Changes to a nanobody against a Stentor NADAR protein

The target was a NADAR domain-containing protein from Stentor coeruleus, possibly a single domain of it: MEESKPIYFSFGAKAKVIDKSYVFLSNFYESPFTVGGHTYRTVEHYFQSQKTEDEESKFIIINALTPGSAKGLGRKLQIDRELWQQIRVNVMRNAIFLKFSLNPDLKEKLIATGTRDLREFSPRDKFWGGSCKNSQNTLGKIIMSVREELKNHKDNQ

The starting nanobody, numbered sequentially along its chain, was: QVQLVESGGGLVQAGGSLRLSCAASGFNFSLALLYWYRQAPGKEREWVAAISYNGDNTRYADSVKGRFTISRDNAKNTVYLQMNSLKPEDTAVYYCNVKEETPEGSYPQYWGQGTQVTVSA

Backbone model:
């Protein structure tokens, strides 16, 4: 029985293990969706904006010209870090679900990955990333969970 | 030199309308987030409305939602605030504000001089 190799994805890293055809899996990939009256260009914009309930601060983050800028702005927010650590996985899962359910072309690409293991190339981030031996691959696990949920919706149509 | 010049303020009766304009120069208007703020006498300046650089996103303070509309014309380097169903509590100096993203990821901001809006009962 032949097993498929893991898919390593990244927006901008240049390691040989990265399959650039899967850049759409990155939180930095352009994947616009609208929820609650806000349009979010990327998962990163959404994720960072959920750190605050202040509408002025949300607007600045949501409209950052790059996902890198959105990340930097989110890191500067004064937040309850213990509360954020409790909810951030759920926030990420909501973002990933919205990205793939509301972008049909990305949904099809995600489903086309079949049952392959999806791993973010992020050697310094052991919680979200999946490129090191001790990495938890939390982002990859979320994406694979959403992949399975979206397959079930497609099968029931 | 960054310049923001507001106009269109004045005296109006409750229920009336005004359109504010803010003409901008000295920066890349098409990459800027644009805001209206207001400050009533003796009160802190408060945010009123915001519009993204391409106009796709707008947001309003709850106190003006449904009555005010922000818009921009990037060809004329101008941001507008259409104010309908005006109330005496809308009386304030209205300020145009721009936040410009730099290549370094900072957001320096610039303010206009303001335009007075007075709504009589």
């Amino acid at each position: 029985m032949e097993e498929s190799k893991p898919i390593y994805f990244s927006f901008g890293a240049k390691a040989k293990v990265i399959d650039k055809s899967y850049v759409f899996l990155s939180n930095f990939y352009e994947s616009p969706f609208t929820v609650g009256g806000h349009t979010y260009r990327t998962v990163e914009h959404y994720f960072q904006s959920q750190k605050t309930e202040d509408e002025e601060s949300k607007f600045i983050i949501i409209n950052a010209l790059t996902p890198g800028s959105a990340k930097g702005l989110g890191r500067k927010l004064q937040i309850d870090r213990e509360l954020w650590q409790q909810i951030r996985v759920n926030v990420m899962r909501n973002a990933i679900f919205l990205k793939f359910s509301l972008n049909p072309d990305l949904k099809e690409k995600l489903i086309a990955t079949g049952t392959r293991d999806l791993r973010e190339f992020s050697p310094r981030d052991k919680f979200w990333g999946g490129s090191c031996k001790n990495s938890q691959n939390t982002l990859g696990k979320i994406i694979m969970s959403v992949r399975e949920e979206l397959k079930n919706h497609k099968d029931n149509q | 030199q960054v310049q923001l010049v507001e106009s269109g303020g004045g005296l109006v009766q409750a229920g009336g309308s005004l359109r504010l304009s803010c003409a901008a120069s000295g920066f890349n208007f098409s990459l800027a987030l644009l805001y209206w703020y207001r400050q009533a006498p003796g009160k802190e300046r408060e945010w009123v409305a915001a519009i993204s650089y391409n106009g796709d996103n707008t947001r309003y303070a709850d106190s003006v939602k449904g009555r005010f509309t922000i818009s921009r014309d990037n060809a004329k380097n101008t941001v507008y605030l259409q104010m309908n169903s005006l109330k005496p509590e809308d009386t304030a100096v209205y300020y145009c504000n721009v936040k410009e993203e730099t290549p370094e990821g900072s957001y320096p901001q610039y303010w206009g001089q303001g335009t007075q809006v007075t709504v009589s009962a």

Every structure and binding effect here was predicted by computer, and none was measured.

1. We began with Tyr53Gln in the nanobody's CDR2. What the tyrosine touched was unclear, since the starting design could not be placed reliably on the target. The variant's predicted affinity rose above that of the start, making it our baseline. Gln53 hydrogen-bonded to the backbone of target Asn63 and rested against Leu65. Its flexible amide probably helped anchor CDR2 where a target helix runs into a loop.

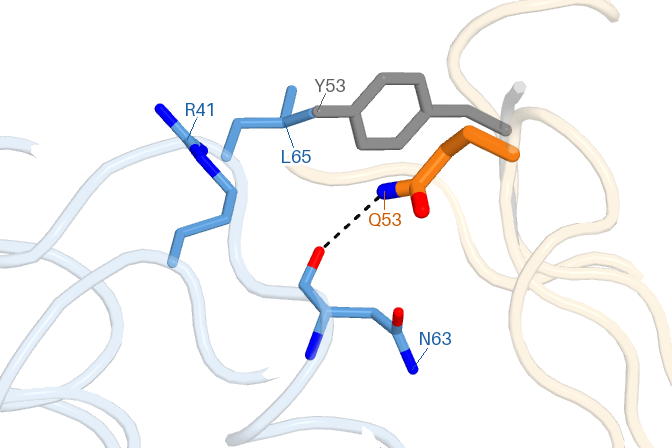
Tyr53Gln near target Arg41, Asn63 and Leu65, with the old side chain gray, the new one orange and the target's residues blue. Throughout, dashed lines are the polar contacts of just the one model drawn; the text goes by what most predictions agree on, which may be fewer bonds.

2. Next came Tyr35Leu in CDR1, where the tyrosine lay against target Phe59. With this change, computed affinity increased, and Leu35 joined the baseline. The leucine only grazed target Glu56 and Ile60. Meanwhile, binder Glu101 gained contact with target Ser69, and binder Tyr107 left Ile60. A smaller hydrophobic side chain may have let the nanobody settle differently against the helix.

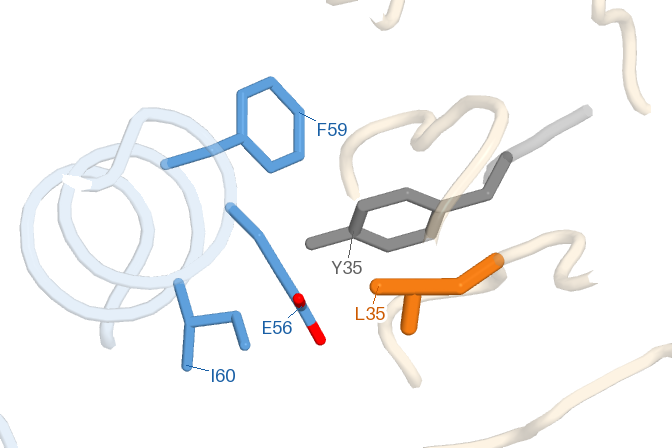
Tyr35Leu with target Glu56, Phe59 and Ile60.

3. Gln53Phe replaced the glutamine that bonded to the target's Asn63 backbone and touched Leu65. Were the binder to take it on, the predicted result would be a large loss of binding. Phenylalanine kept the Leu65 contact but had no side-chain group for the hydrogen bond, which likely explained much of the loss. Binder Ser52 came against Asn63, while binder Glu101 lost target Ser69.

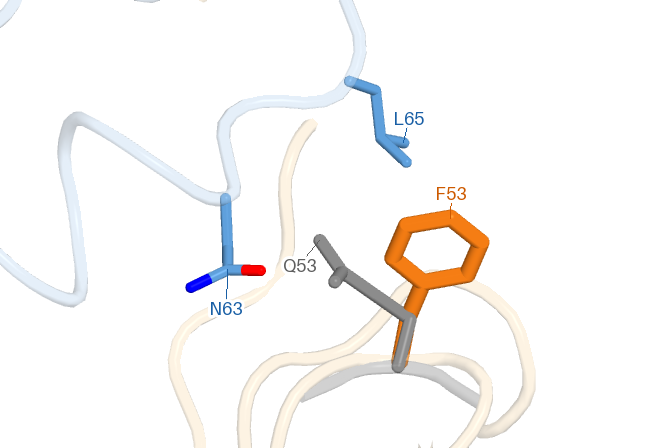
Gln53Phe with target Asn63 and Leu65.

4. Gln53Tyr put the original residue back in place of that same glutamine, with its contacts to target Asn63 and Leu65. This variant's predicted affinity sank below the baseline. Tyrosine touched Leu65, but its hydroxyl did not replace the backbone bond, presumably because of its different reach. Binder Ser52 again met Asn63, and binder Arg59 lost a hydrogen bond to the backbone of target Gly37. Gln53 stayed.

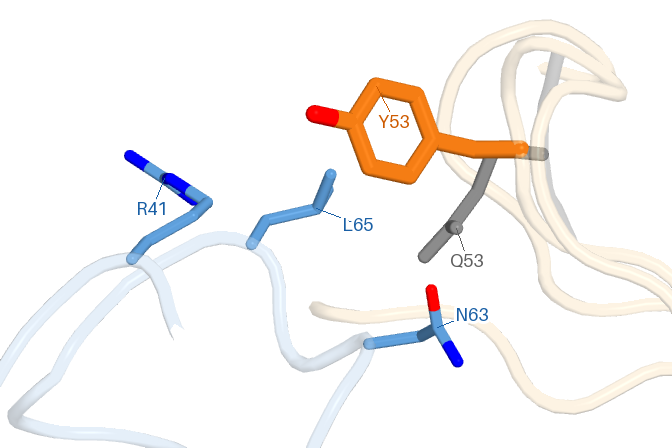
Gln53Tyr with target Arg41, Asn63 and Leu65.

5. Ser106Arg changed a CDR3 serine that had no lasting contact with the target. In this candidate, computed affinity roughly matched the baseline. The arginine found no stable partner either, so its length and charge apparently had little to act on. We continued with serine.

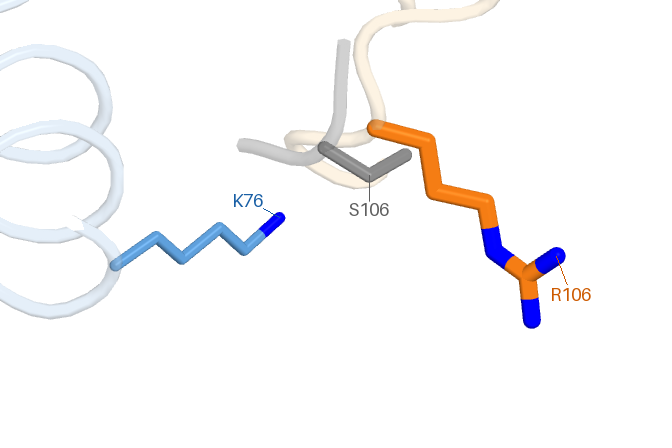
Ser106Arg with target Lys76.

6. Leu35Asn + Ala50Phe altered the CDR1 leucine that brushed target Glu56 and Ile60, and a CDR2 alanine that sat against target Phe59. Adopting the pair would, by prediction, cost a great deal of binding. The candidate could no longer be positioned with confidence. A ring may have overfilled the alanine's space, or an amide may have suited the surface by Ile60 poorly, but the two effects could not be separated.

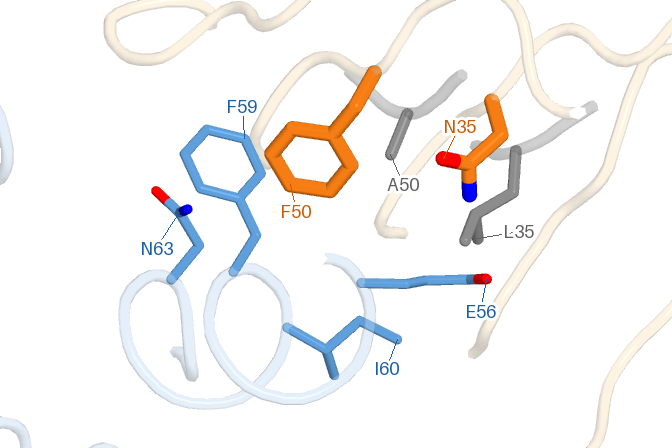
Leu35Asn + Ala50Phe with target Glu56, Phe59, Ile60 and Asn63.

7. Gly105Asp + Tyr107Val changed two CDR3 residues: the glycine skimmed target Ser69, and the tyrosine leaned on Ser69 and Leu73. The variant's predicted affinity climbed above the baseline, and both changes were carried forward. Asp105 hydrogen-bonded to target Thr66 and touched Gly68, while Val107 kept the Leu73 contact. Binder Arg59 gave up its bond to the target's Gly37 backbone and its packing against His38. A carboxylate is well suited to the start of a helix, as here near Gly68, though this candidate alone could not assign the gain to either change.

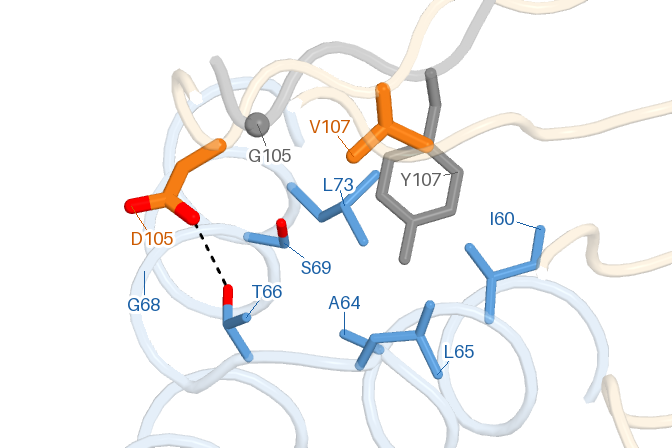
Gly105Asp + Tyr107Val with target Ile60, Ala64, Leu65, Thr66, Gly68, Ser69 and Leu73.

8. Leu31Glu put a charge in CDR1, where the leucine touched target Leu65. With glutamate there, modelled affinity was about equal to the baseline, which kept Leu31. The new side chain still lay against Leu65. Plausibly this contact was exposed enough for the carbon stem to make it while the charge stayed in water.

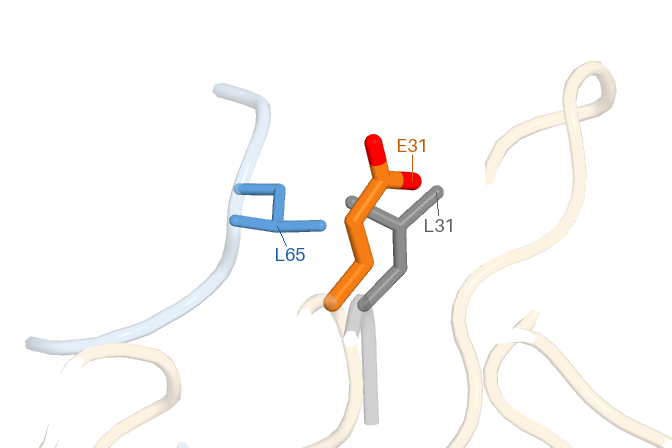
Leu31Glu with target Leu65.

9. Lys99Asn shortened a CDR3 residue that rested on target Ile60. Were the binder to carry it, we would expect a severe loss of binding. No dependable arrangement of the complex emerged. Lysine's long carbon chain can cover a hydrophobic residue, and asparagine was probably too short and polar to do so, although the lost charge may also have mattered.

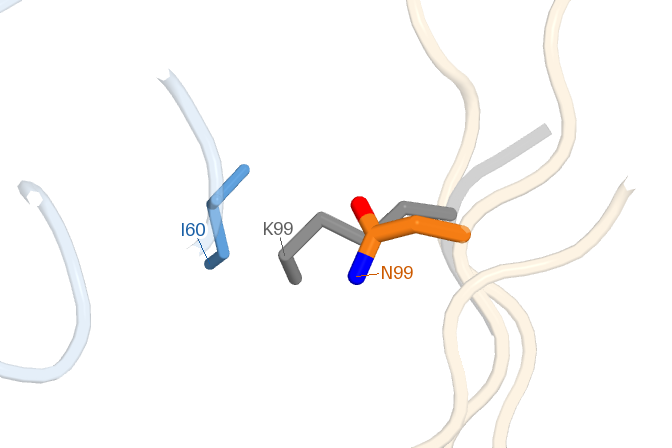
Lys99Asn with target Ile60.

10. Ser52His enlarged a CDR2 serine that made only glancing contact with target Phe59 and Asn63. The variant's predicted affinity fell far below the baseline. Its placement on the target became uncertain, leaving no contacts to interpret. The serine may have occupied a space too confined for a rigid ring.

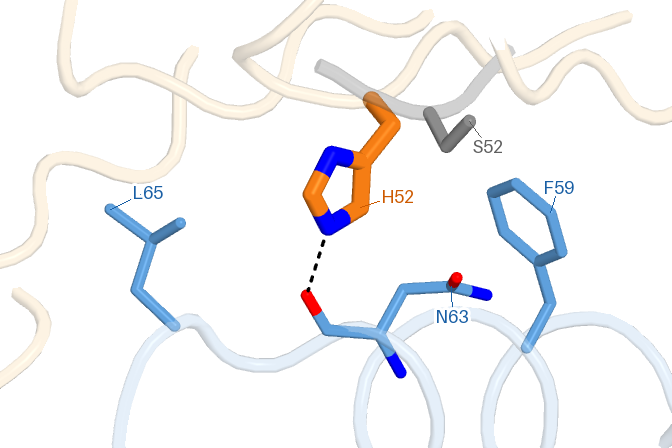
Ser52His with target Phe59, Asn63 and Leu65.

11. We returned to Gln53Phe, now on the baseline carrying Asp105 and Val107, where the glutamine still held the target's Asn63 backbone and Leu65. Computed affinity decreased, though less sharply than in candidate 3. Once more the ring kept Leu65 and the hydrogen bond vanished. New contacts from binder Ser52 to target Asn63, and from binder Val107 to target Ser69, apparently did not make up for it.

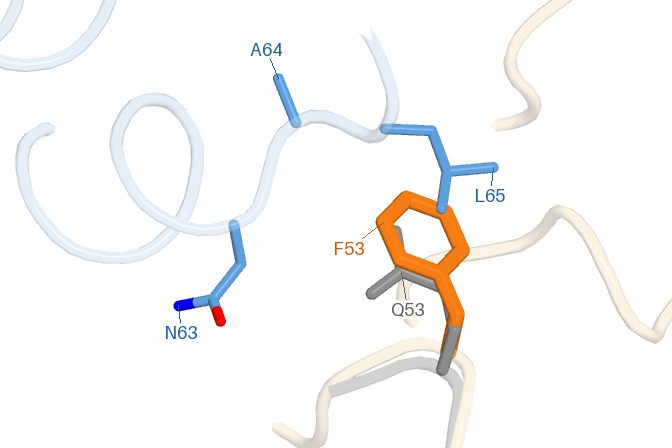
Gln53Phe with target Asn63, Ala64 and Leu65.

12. Ser52Asn + Arg59Asn changed two CDR2 residues. The serine lightly touched target Phe59 and Asn63, while the arginine, in this baseline, hydrogen-bonded to target His38 and lay on Phe59. Taking on both would leave predicted binding essentially unchanged. Binder Asn52 touched and hydrogen-bonded to Asn63, and binder Asn59 bonded to target Glu55 while keeping Phe59. The changes might each have been neutral, or might have offset one another. Neither was kept.

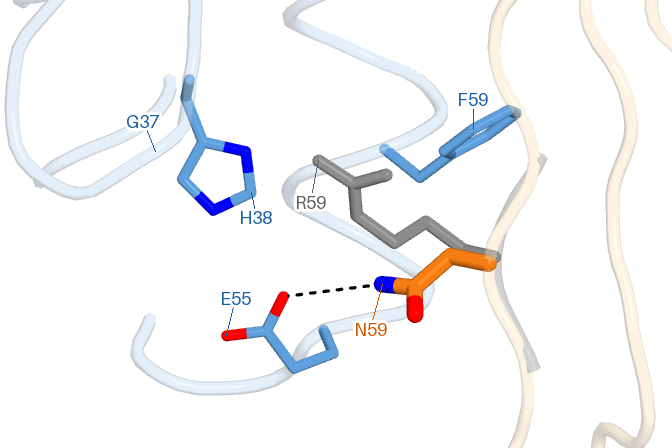
The Arg59Asn change with target Gly37, His38, Glu55 and Phe59.

13. Glu101Ser shortened a CDR3 glutamate that packed against target Ala64, Leu65 and Ser69, and hydrogen-bonded to Ser69 and the backbones of Leu65 and Thr66. This variant's predicted affinity dropped far beneath the baseline. Serine retained only the packing on Leu65, and binder Asp105 lost its bond to Thr66. The glutamate's reach and carboxylate probably secured this target loop and held the neighbouring part of CDR3 in place.

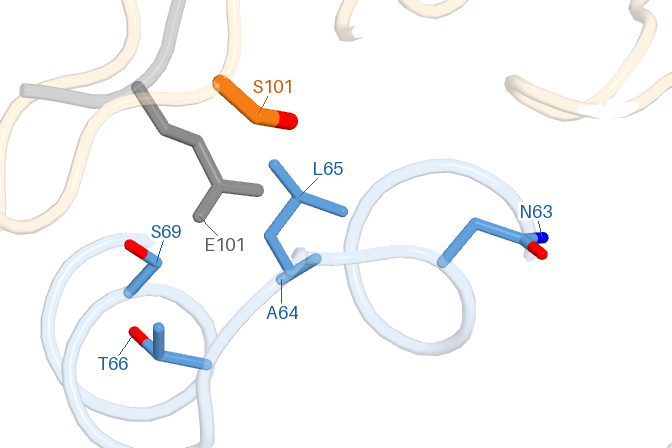
Glu101Ser with target Asn63, Ala64, Leu65, Thr66 and Ser69.

14. Ser52Tyr revisited the serine at the edge of target Phe59 and Asn63. With tyrosine on the binder, computed affinity decreased steeply. As with histidine, no trustworthy binding position was found. Tyrosine has a hydroxyl like serine's, but carries it on a large ring that probably could not fit.

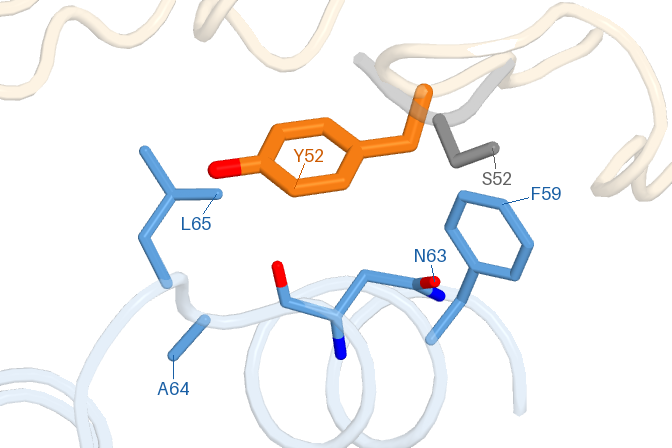
Ser52Tyr laid onto the earlier design's pose, with target Phe59, Asn63, Ala64 and Leu65.

15. Leu31Phe offered a ring in place of the CDR1 leucine touching target Leu65. Were the binder to accept it, the expected result would be no real change in binding, and the baseline stood. Phenylalanine made the same contact. With leucine, glutamate and phenylalanine all faring alike, this looked like a tolerant position on the rim of the interface.

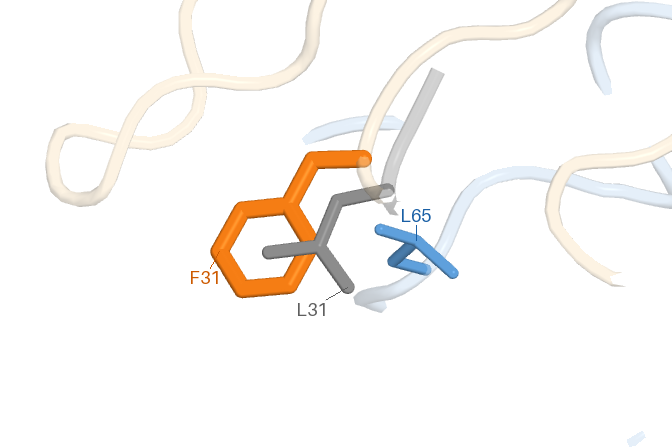
Leu31Phe with target Leu65.

16. Glu101Ala removed the carboxylate bonded to target Ser69 and the Leu65 and Thr66 backbones. The variant's predicted affinity sank well below the baseline, another large loss. Alanine merely brushed target Ile60, Asn63, Ala64, Leu65, Ser69 and Leu73. Binder Lys99 lost target Ile60, and binder Asp105 lost both Thr66 and Gly68. Together with the serine result, this suggested that Glu101 positioned much of CDR3.

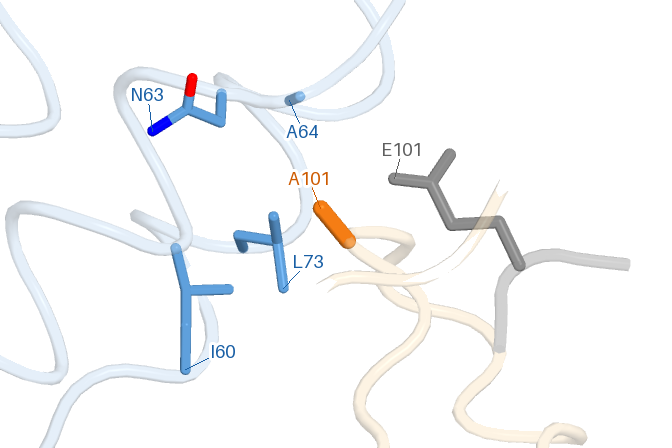
Glu101Ala, with the old binder laid onto the new pose, beside target Ile60, Asn63, Ala64 and Leu73.

17. Ser52Leu placed a hydrophobic side chain where the serine just reached target Phe59 and Asn63. Modelled affinity decreased greatly, and again the complex had no reliable geometry. Size alone seemed an incomplete explanation, since the similarly sized asparagine had been tolerated, albeit alongside Arg59Asn. The site probably needed a side chain that was both compact and polar.

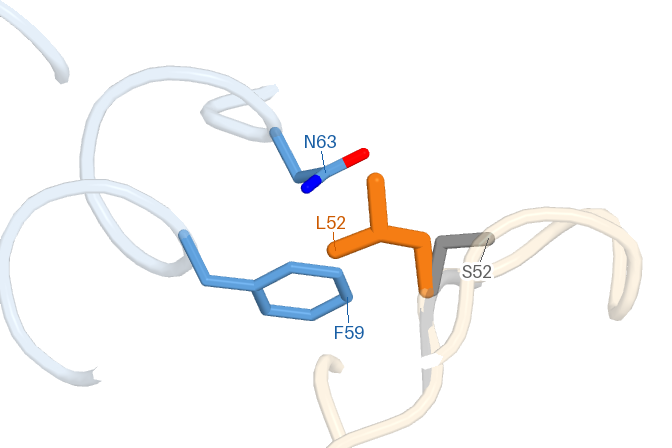
Ser52Leu laid onto the earlier design's pose, with target Phe59 and Asn63.

18. Gln53Phe + Asp105Gly replaced the glutamine on the target's Asn63 backbone and Leu65, and the aspartate on Thr66 and Gly68. Were the binder to take on both, the predicted result would be a heavy loss of binding. Phe53 kept only Leu65, the backbone of Gly105 hydrogen-bonded to target Ser69, and binder Ser52 met Asn63. Gln53Phe alone had cost less on this baseline, which suggested that Asp105 made a contribution of its own.

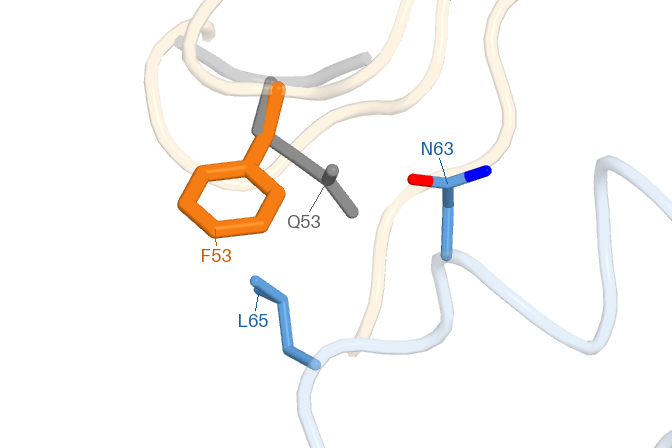
The Gln53Phe change with target Asn63 and Leu65.

The best design overall was candidate 7, carrying Tyr35Leu + Tyr53Gln + Gly105Asp + Tyr107Val. It was predicted to bind far better than the start, with a confidently modelled interface.

Its sequence was: QVQLVESGGGLVQAGGSLRLSCAASGFNFSLALLLWYRQAPGKEREWVAAISQNGDNTRYADSVKGRFTISRDNAKNTVYLQMNSLKPEDTAVYYCNVKEETPEDSVPQYWGQGTQVTVSA

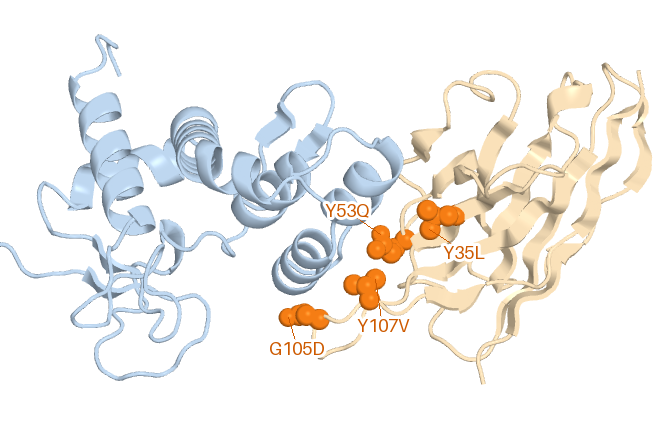
The whole final complex, with the target pale blue, the binder pale orange and the side chains that differ from the start as orange spheres.

So what did this target want? The predictions favored hydrophobic cover for its helix at Phe59 and Ile60. Binder Leu33 touched both, Ala50, Asn57 and Arg59 lay against Phe59, and Leu35 and the long Lys99 met Ile60. Further along, binder Val107 covered target Leu73. Framework Tyr37 and Trp47 packed against target Glu56, with Tyr37 also hydrogen-bonding to it, and Asn57 bonded to target Asn63. Leu33, Tyr37, Trp47 and Asn57 were never varied, so their importance went untested.

Along the target's stretch from Asn63 to Ser69, the predictions favored polar side chains of the right reach: a glutamine at binder position 53 for the Asn63 backbone, a glutamate at 101 for the loop backbone and Ser69, and probably an aspartate at 105 for Thr66. Position 52 did best compact and polar, while 31 and 106 tolerated what was tried. The changes predicted to weaken binding, and so the ones to avoid, were aromatic rings at 53, rings or leucine at 52, short replacements for Lys99 or Glu101, and asparagine at 35 combined with phenylalanine at 50.